The target is a bacterial nuclear transport factor 2 family protein.

Target sequence: MPKSIEQTITELADREAIRELPQRYCDCVWQGDVEGIVKLFADDGEFTVVGNKREVTNKGHAELLKTYKAGLANLTPRPYIHNHVIELKGDGRATGRCYVELRDASDNLKWLGTGYYNDEYVKVGDAWKFKSRRAQMAHMEPKLATGTTDLQERK

Starting minibinder sequence: GYTYAELAEMAYNADDDDEAKRLAREMIRAIAADGGDTSLSSRRGLSLMFMVFTASEIDEVEASQ

All structures and binding effects described here are computed predictions, and none has been measured.

With F53Y, binding is expected to decrease relative to the starting design. The binder's Phe53, in the loop between helices 3 and 4, only grazes the target's Val56 and Asn58. Tyrosine adds a single hydroxyl, yet the mutant cannot be placed reliably on the target, a result those light contacts do not explain.

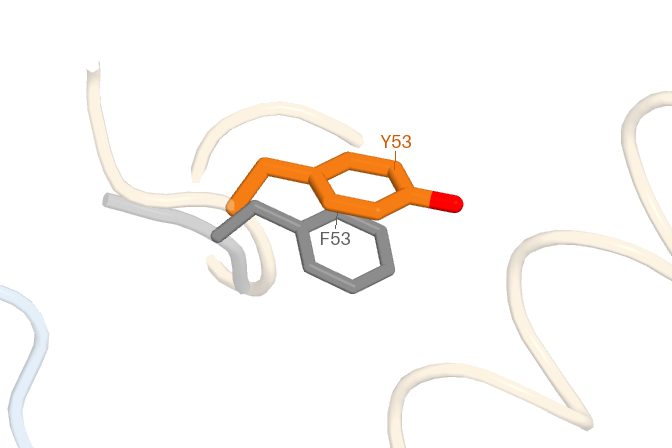
F53Y in close-up, with the old side chain gray and the new one orange; target residues, blue in these views, are too distant to be drawn here. Only one of the repeated predictions is pictured each time, with dashes for its possible hydrogen bonds; only those that persist from model to model count as bonds in the text.

When G1A and E26Q are both present, the binder's hold is predicted to loosen. Its N-terminal Gly1 makes a backbone hydrogen bond to the target's Gln152, while Glu26 in helix 2 has no lasting contact. The mutant's placement is uncertain, and the effects of the added methyl group and the lost charge cannot be separated.

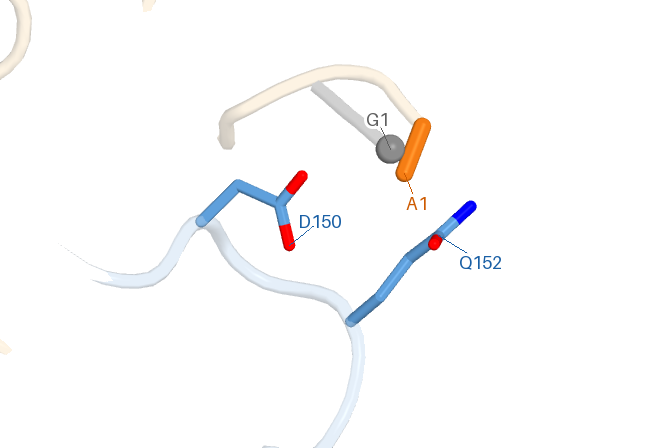
G1A overlaid on the earlier pose, near the target's Asp150 and Gln152.

Pairing Y4F with F53Y diminishes predicted affinity. The binder's Tyr4, in helix 1, rests against the target's Leu151, and phenylalanine keeps its ring without the hydroxyl. Again no dependable binding mode emerges. Since F53Y does this alone, little can be concluded about Y4F.

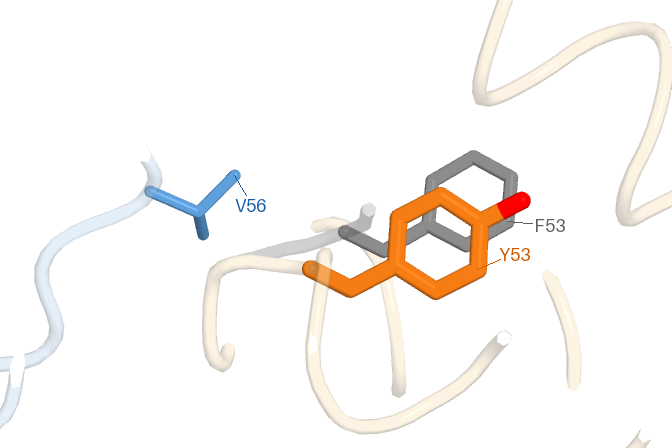
F53Y beside the target's Val56.

The F50M mutant is modelled as a stronger binder and becomes the current lead. In the binder's helix 3, both the old ring and the new methionine lie against the target's Ala70. The pose shifts, however: the binder's Tyr12 gains packing and a backbone-directed hydrogen bond at the target's Met137, while its Asp59 stops packing against Lys66. A flexible, unbranched side chain may fit this target helix more easily than a rigid ring.

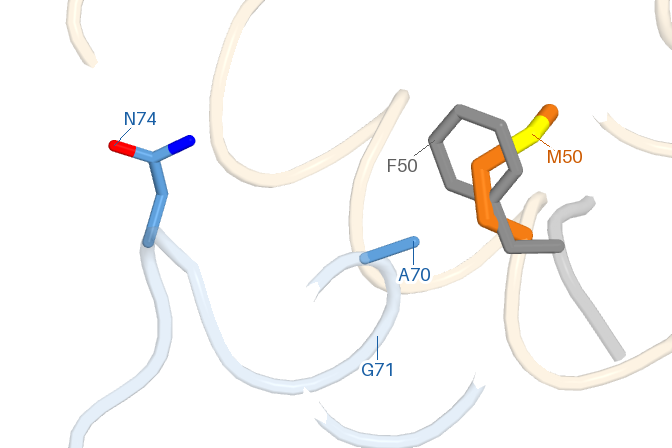
F50M with the target's Ala70, Gly71 and Asn74.

Put simply, N13T is predicted to make the binder stick less tightly. In the current lead, Asn13 of helix 1 just brushes the target's Asn52, whereas threonine hydrogen-bonds to it through the backbone. The binder also moves. Its Met50 finds more packing, but its Tyr12 loses the contacts with the target's Val50 and Met137, and its Ser47 loses a hydrogen bond to Asn74. These losses appear to outweigh the local gain.

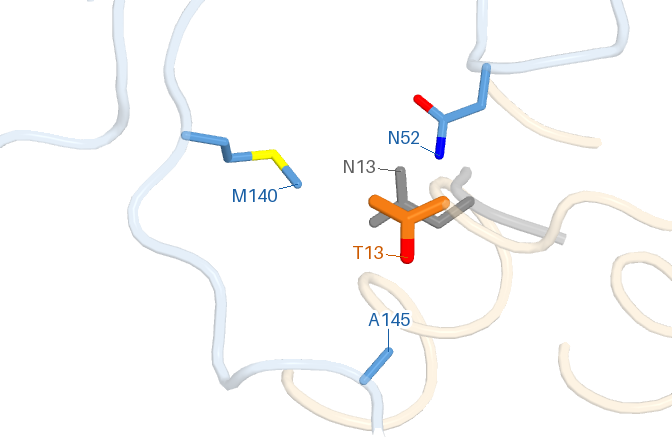
N13T with the target's Asn52, Met140 and Ala145.

With A5Q and F53L together, binding is expected to increase, and both are carried forward. Gln5 in the binder's helix 1 reaches lightly to the target's Ala145, where alanine had no steady contact. Leu53 only skims the target's Val56, one of several residues that phenylalanine grazed.

The clearer change is at the binder's Tyr12, which leaves the target's Val49 and Val50 as the pose shifts. It now packs against Asn52, hydrogen-bonds to that residue's backbone and forms a backbone hydrogen bond with Arg54. This new seating may explain the gain, though neither mutation can be credited alone.

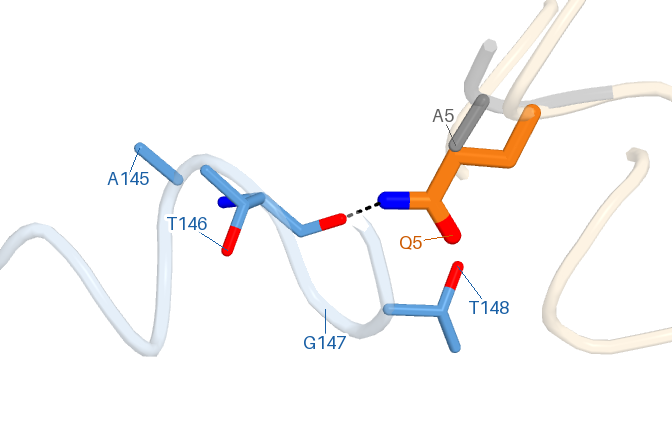
A5Q near the target's Ala145, Thr146, Gly147 and Thr148, with the old binder overlaid on the new pose.

Given N13K and T54S, the modelled grip loosens. In the current lead, the binder's Asn13 hydrogen-bonds to the target's Asn52, and its loop residue Thr54 leans on Val56. Lysine gives up the bond and lies near the target's Lys53, while serine, lacking threonine's methyl group, keeps only glancing contacts. The binder's Tyr12 also loses its hold on Asn52, and gains at its Ser47 and Ala55 apparently do not compensate.

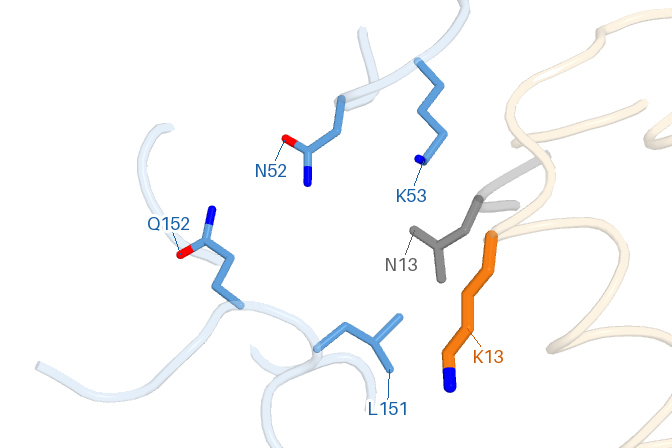
N13K with the target's Asn52, Lys53, Leu151 and Gln152.

The combination of L46D and L53K leaves predicted affinity greatly diminished, with no trustworthy pose. The binder's Leu46, in helix 3, and Leu53 have only marginal contact with the target's Asn74 and Val56, respectively. Replacing two hydrophobic residues with charged ones could disturb the binder's own packing or impose a desolvation cost, but the contacts cannot settle this.

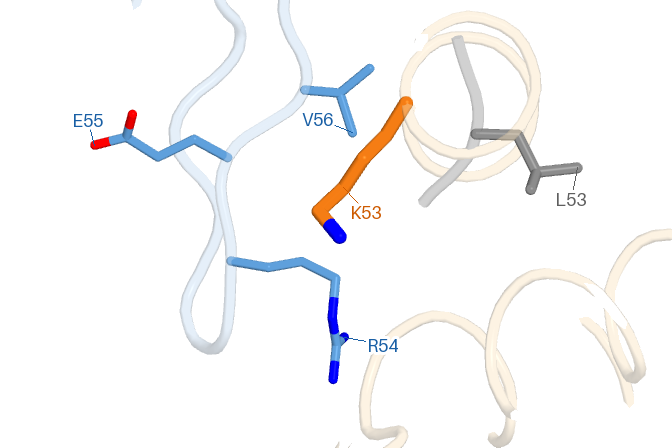
L53K overlaid on the earlier pose, near the target's Arg54, Glu55 and Val56.

The mutant carrying A11I and M50E is predicted to be a weaker binder than the current lead. The binder's Ala11, in helix 1, makes a backbone hydrogen bond to the target's Arg54 that the bulkier isoleucine loses. Its Met50 nestles against the target's Thr67, Ala70 and Gly71, a patch with no positive charge to welcome glutamate, which sits there only loosely. The binder shifts, and its Tyr12 loses the hydrogen bonds to Asn52 and Arg54. Either mutation could be responsible.

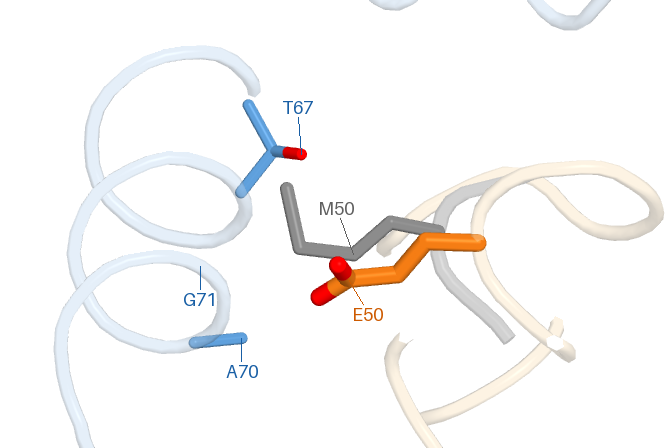
M50E facing the target's Thr67, Ala70 and Gly71.

A55Y is expected to make the binder stick far less tightly. Its Ala55, in helix 4, sits against the target's Lys66 and makes a backbone hydrogen bond to Asn58. A backbone bond demands a close approach, which probably leaves no room for a tyrosine ring. The mutant has no reliable pose.

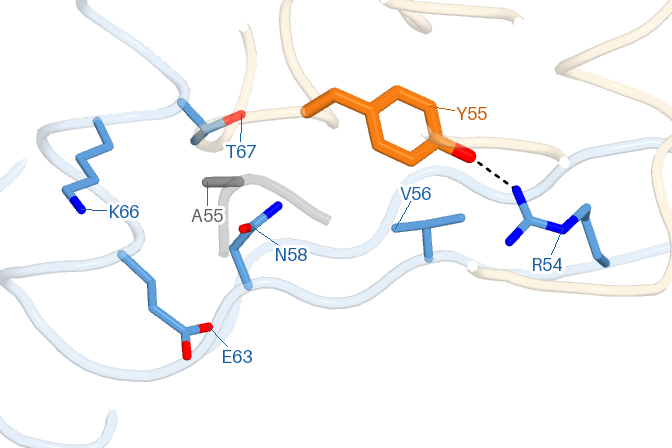
A55Y among the target's Arg54, Val56, Asn58, Glu63, Lys66 and Thr67.

Once A11V and R43K are introduced, binding is expected to decrease. Locally little is lost: the binder's Val11 keeps the backbone bond to the target's Arg54, and Lys43 in helix 3 packs against Asn74 as arginine did, adding a backbone hydrogen bond. But the pose shifts, and despite new packing by the binder's Met49 and Val52, its Tyr12 and Asn13 lose their hydrogen bonds to the target's Asn52–Arg54 loop. That more distant loss is a plausible cause.

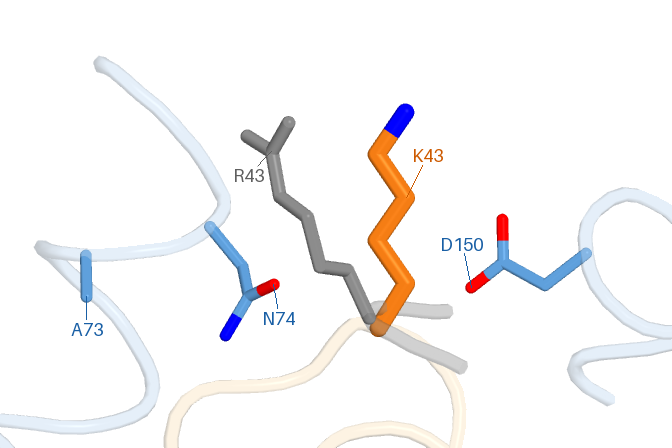
R43K with the target's Ala73, Asn74 and Asp150.

With D15S, the binder's hold is predicted to stay about the same, and the current lead is kept. Asp15, in the loop after helix 1, forms a salt bridge with the target's Lys53, whereas serine only brushes Lys53 and Arg54. The bridge seems to contribute little, as is common when water competes for both charges.

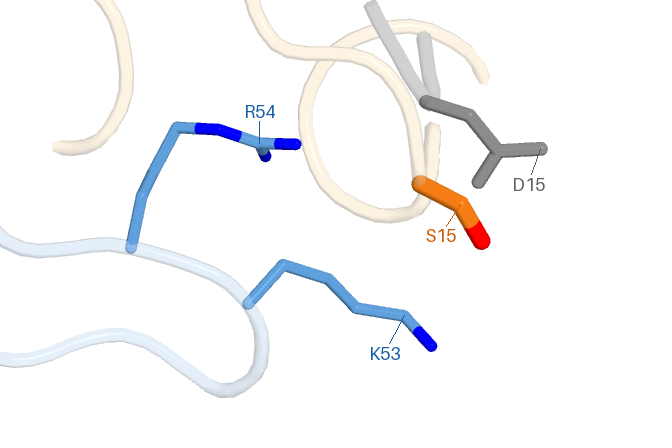
D15S beside the target's Lys53 and Arg54.

E9P together with R43L sharply diminishes computed affinity and leaves the binding mode unresolved. The binder's Glu9 has just fleeting contact with the target's Ala145 and Thr146, but it lies in helix 1, where proline would interrupt the backbone hydrogen bonding. Leucine meanwhile replaces the long, polar side chain that meets the target's Asn74. Both are plausible liabilities.

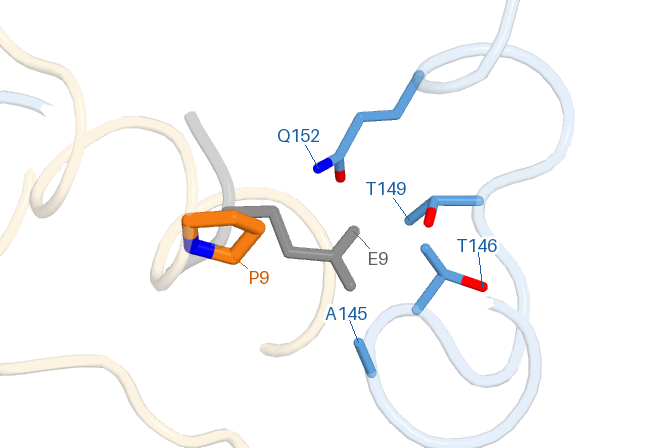
E9P overlaid on the earlier pose, near the target's Ala145, Thr146, Thr149 and Gln152.

The R43S mutant, set against the current lead, is modelled as a weaker binder. Serine makes a backbone hydrogen bond to the target's Asn74 but loses arginine's packing there, and the pose shifts. This single mutation suggests that the arginine side chain itself matters, in keeping with the lysine and leucine mutants, although each of those carries a second change.

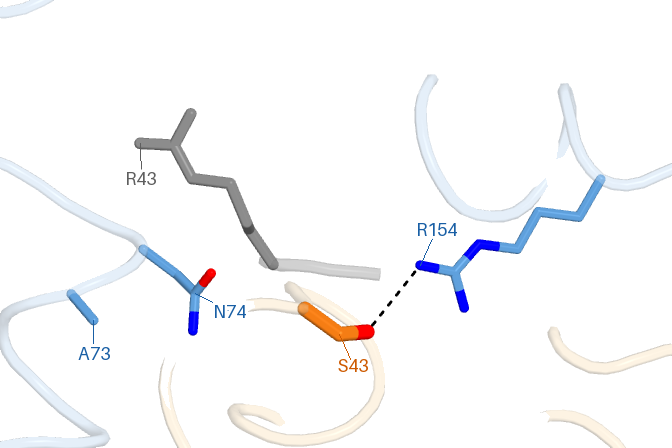
R43S with the target's Ala73, Asn74 and Arg154.

R44K is predicted to make the binder stick more tightly, and it joins the current lead. By this stage the binder's Arg44, in helix 3, has no persistent target contact. Lysine forms a salt bridge with the target's Asp107 and packs against Leu144. Since the charge is unchanged, the advantage probably lies in how the slimmer side chain positions it.

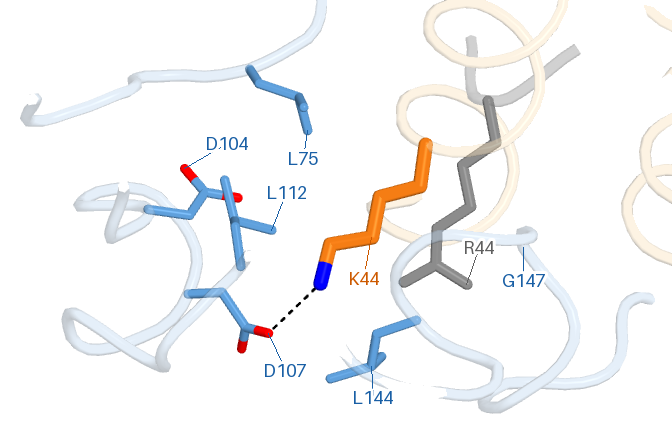
R44K among the target's Leu75, Asp104, Asp107, Leu112, Leu144 and Gly147.

With S41E and M51F, both in the binder's helix 3, binding is expected to increase, and the pair is carried forward. Glu41 abandons the hydrogen bond and packing that serine had with the target's Asp150. Phe51 trades methionine's contacts with the target's Val49 and Met140 for packing across Val49, Val50 and Gly51, while the binder's Met50 slips off Ala70. A flat ring suits a surface left open by glycine and may be the source of the gain, though this mutant does not isolate it.

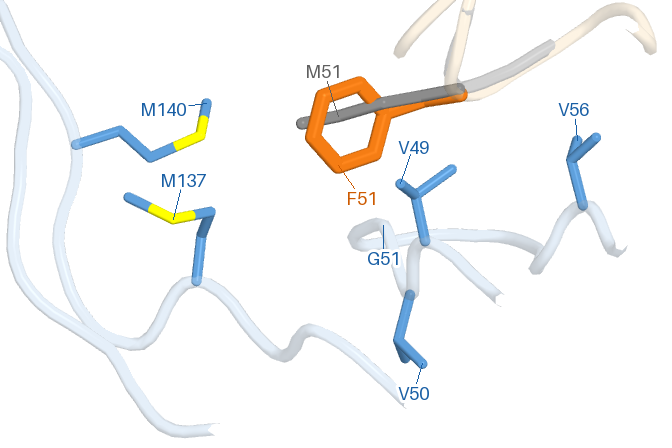
M51F with the target's Val49, Val50, Gly51, Val56, Met137 and Met140.

Provided Y12N and F51M are present, the predicted hold loosens. The binder's Tyr12, in helix 1, packs against the target's Gly51, Asn52 and Met140 and hydrogen-bonds with Asn52 and Arg54. The smaller asparagine keeps only faint contacts. Returning the binder's position 51 to methionine also forfeits the target's Val50, so both mutations thin the packing around one stretch of the target.

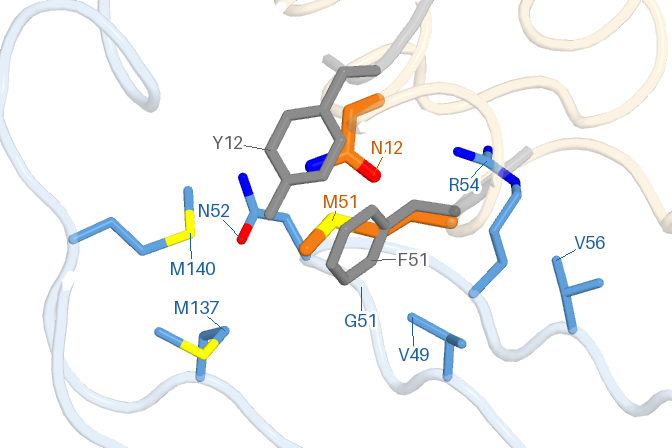
F51M and Y12N with the target's Val49, Gly51, Asn52, Arg54, Val56, Met137 and Met140.

Combining Y12F with D16E greatly diminishes predicted affinity. The binder's Phe12 retains packing only against the target's Gly51 and loses both hydrogen bonds, while its loop residue 16 merely grazes Arg54 as either acid. The pose shifts, bringing the binder's Lys44 near the like charge of the target's Lys110. The missing hydroxyl is the likelier cause, though D16E cannot be excluded.

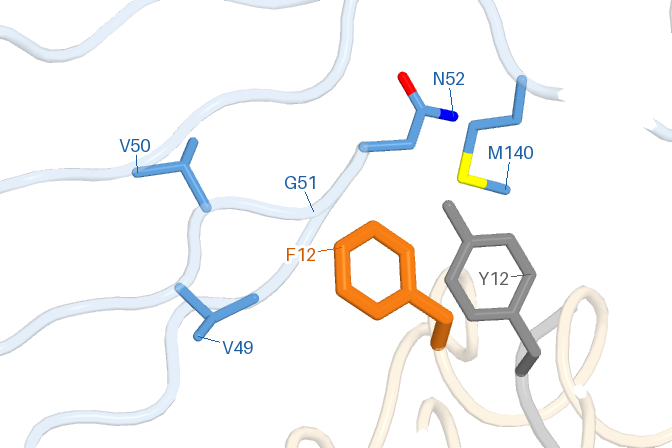
Y12F with the target's Val49, Val50, Gly51, Asn52 and Met140.

The mutant with F51W and T54V is modelled as a much weaker binder and adopts a different pose. The binder's Trp51 leaves the target's Val49–Gly51 stretch and only skims Ala70 and Gly71, while Val54 loses threonine's contact with the target's Val56. The indole may be too large for the site, or the threonine hydroxyl may help shape the binder's loop.

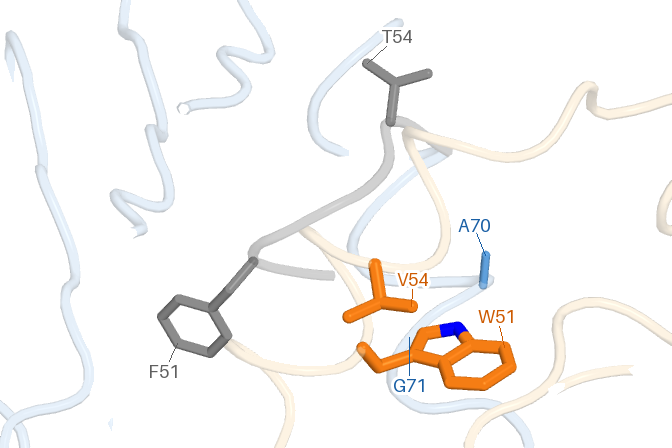
F51W and T54V near the target's Ala70 and Gly71, with the old binder overlaid on the new pose.

The best design overall carries A5Q, S41E, R44K, F50M, M51F and F53L. It is predicted to bind far better than the starting design, with a confidently modelled interface.

Final sequence: GYTYQELAEMAYNADDDDEAKRLAREMIRAIAADGGDTSLESRKGLSLMMFVLTASEIDEVEASQ

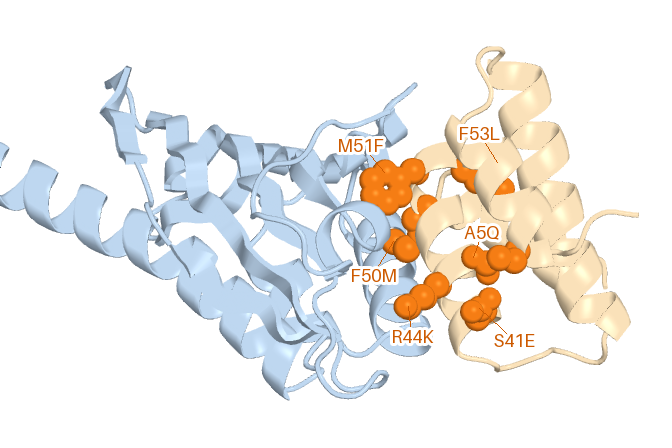
The whole final complex, with the target pale blue, the binder pale orange and side chains that differ from the start as orange spheres.

Against this target, the predictions favor a binder that grips the Val49–Arg54 stretch while also lying along the helix from Glu63 to Asn74. On the first surface, the binder's position 12 appears to need tyrosine, for both packing and hydrogen bonding, supported by Asn13 and by Phe51 across the target's Val49–Gly51. The binder's Asp15 and Asp17 pair with the target's Lys53 and Arg54, although the first bridge seems dispensable.

Along the target helix, the predictions favor a flexible, nonpolar methionine at the binder's position 50, arginine at 43 against Asn74, and a small alanine at 55, whose backbone reaches the nearby Asn58. The binder's Ser56 and Asp59 add polar contacts with the target's Glu63 and Lys66, and its Thr54 rests on Val56. Lysine is preferred at the binder's position 44, where it pairs with the target's Asp107 and Glu141.

The predictions argue against tyrosine at the binder's positions 53 and 55, threonine at 13 and serine at 43. Less certainly, because these come from paired mutations, they disfavor charges at 46, 50 and 53, tryptophan at 51 and proline in helix 1. A new local hydrogen bond is no guarantee of better predicted binding, particularly when Tyr12 loses contacts in exchange.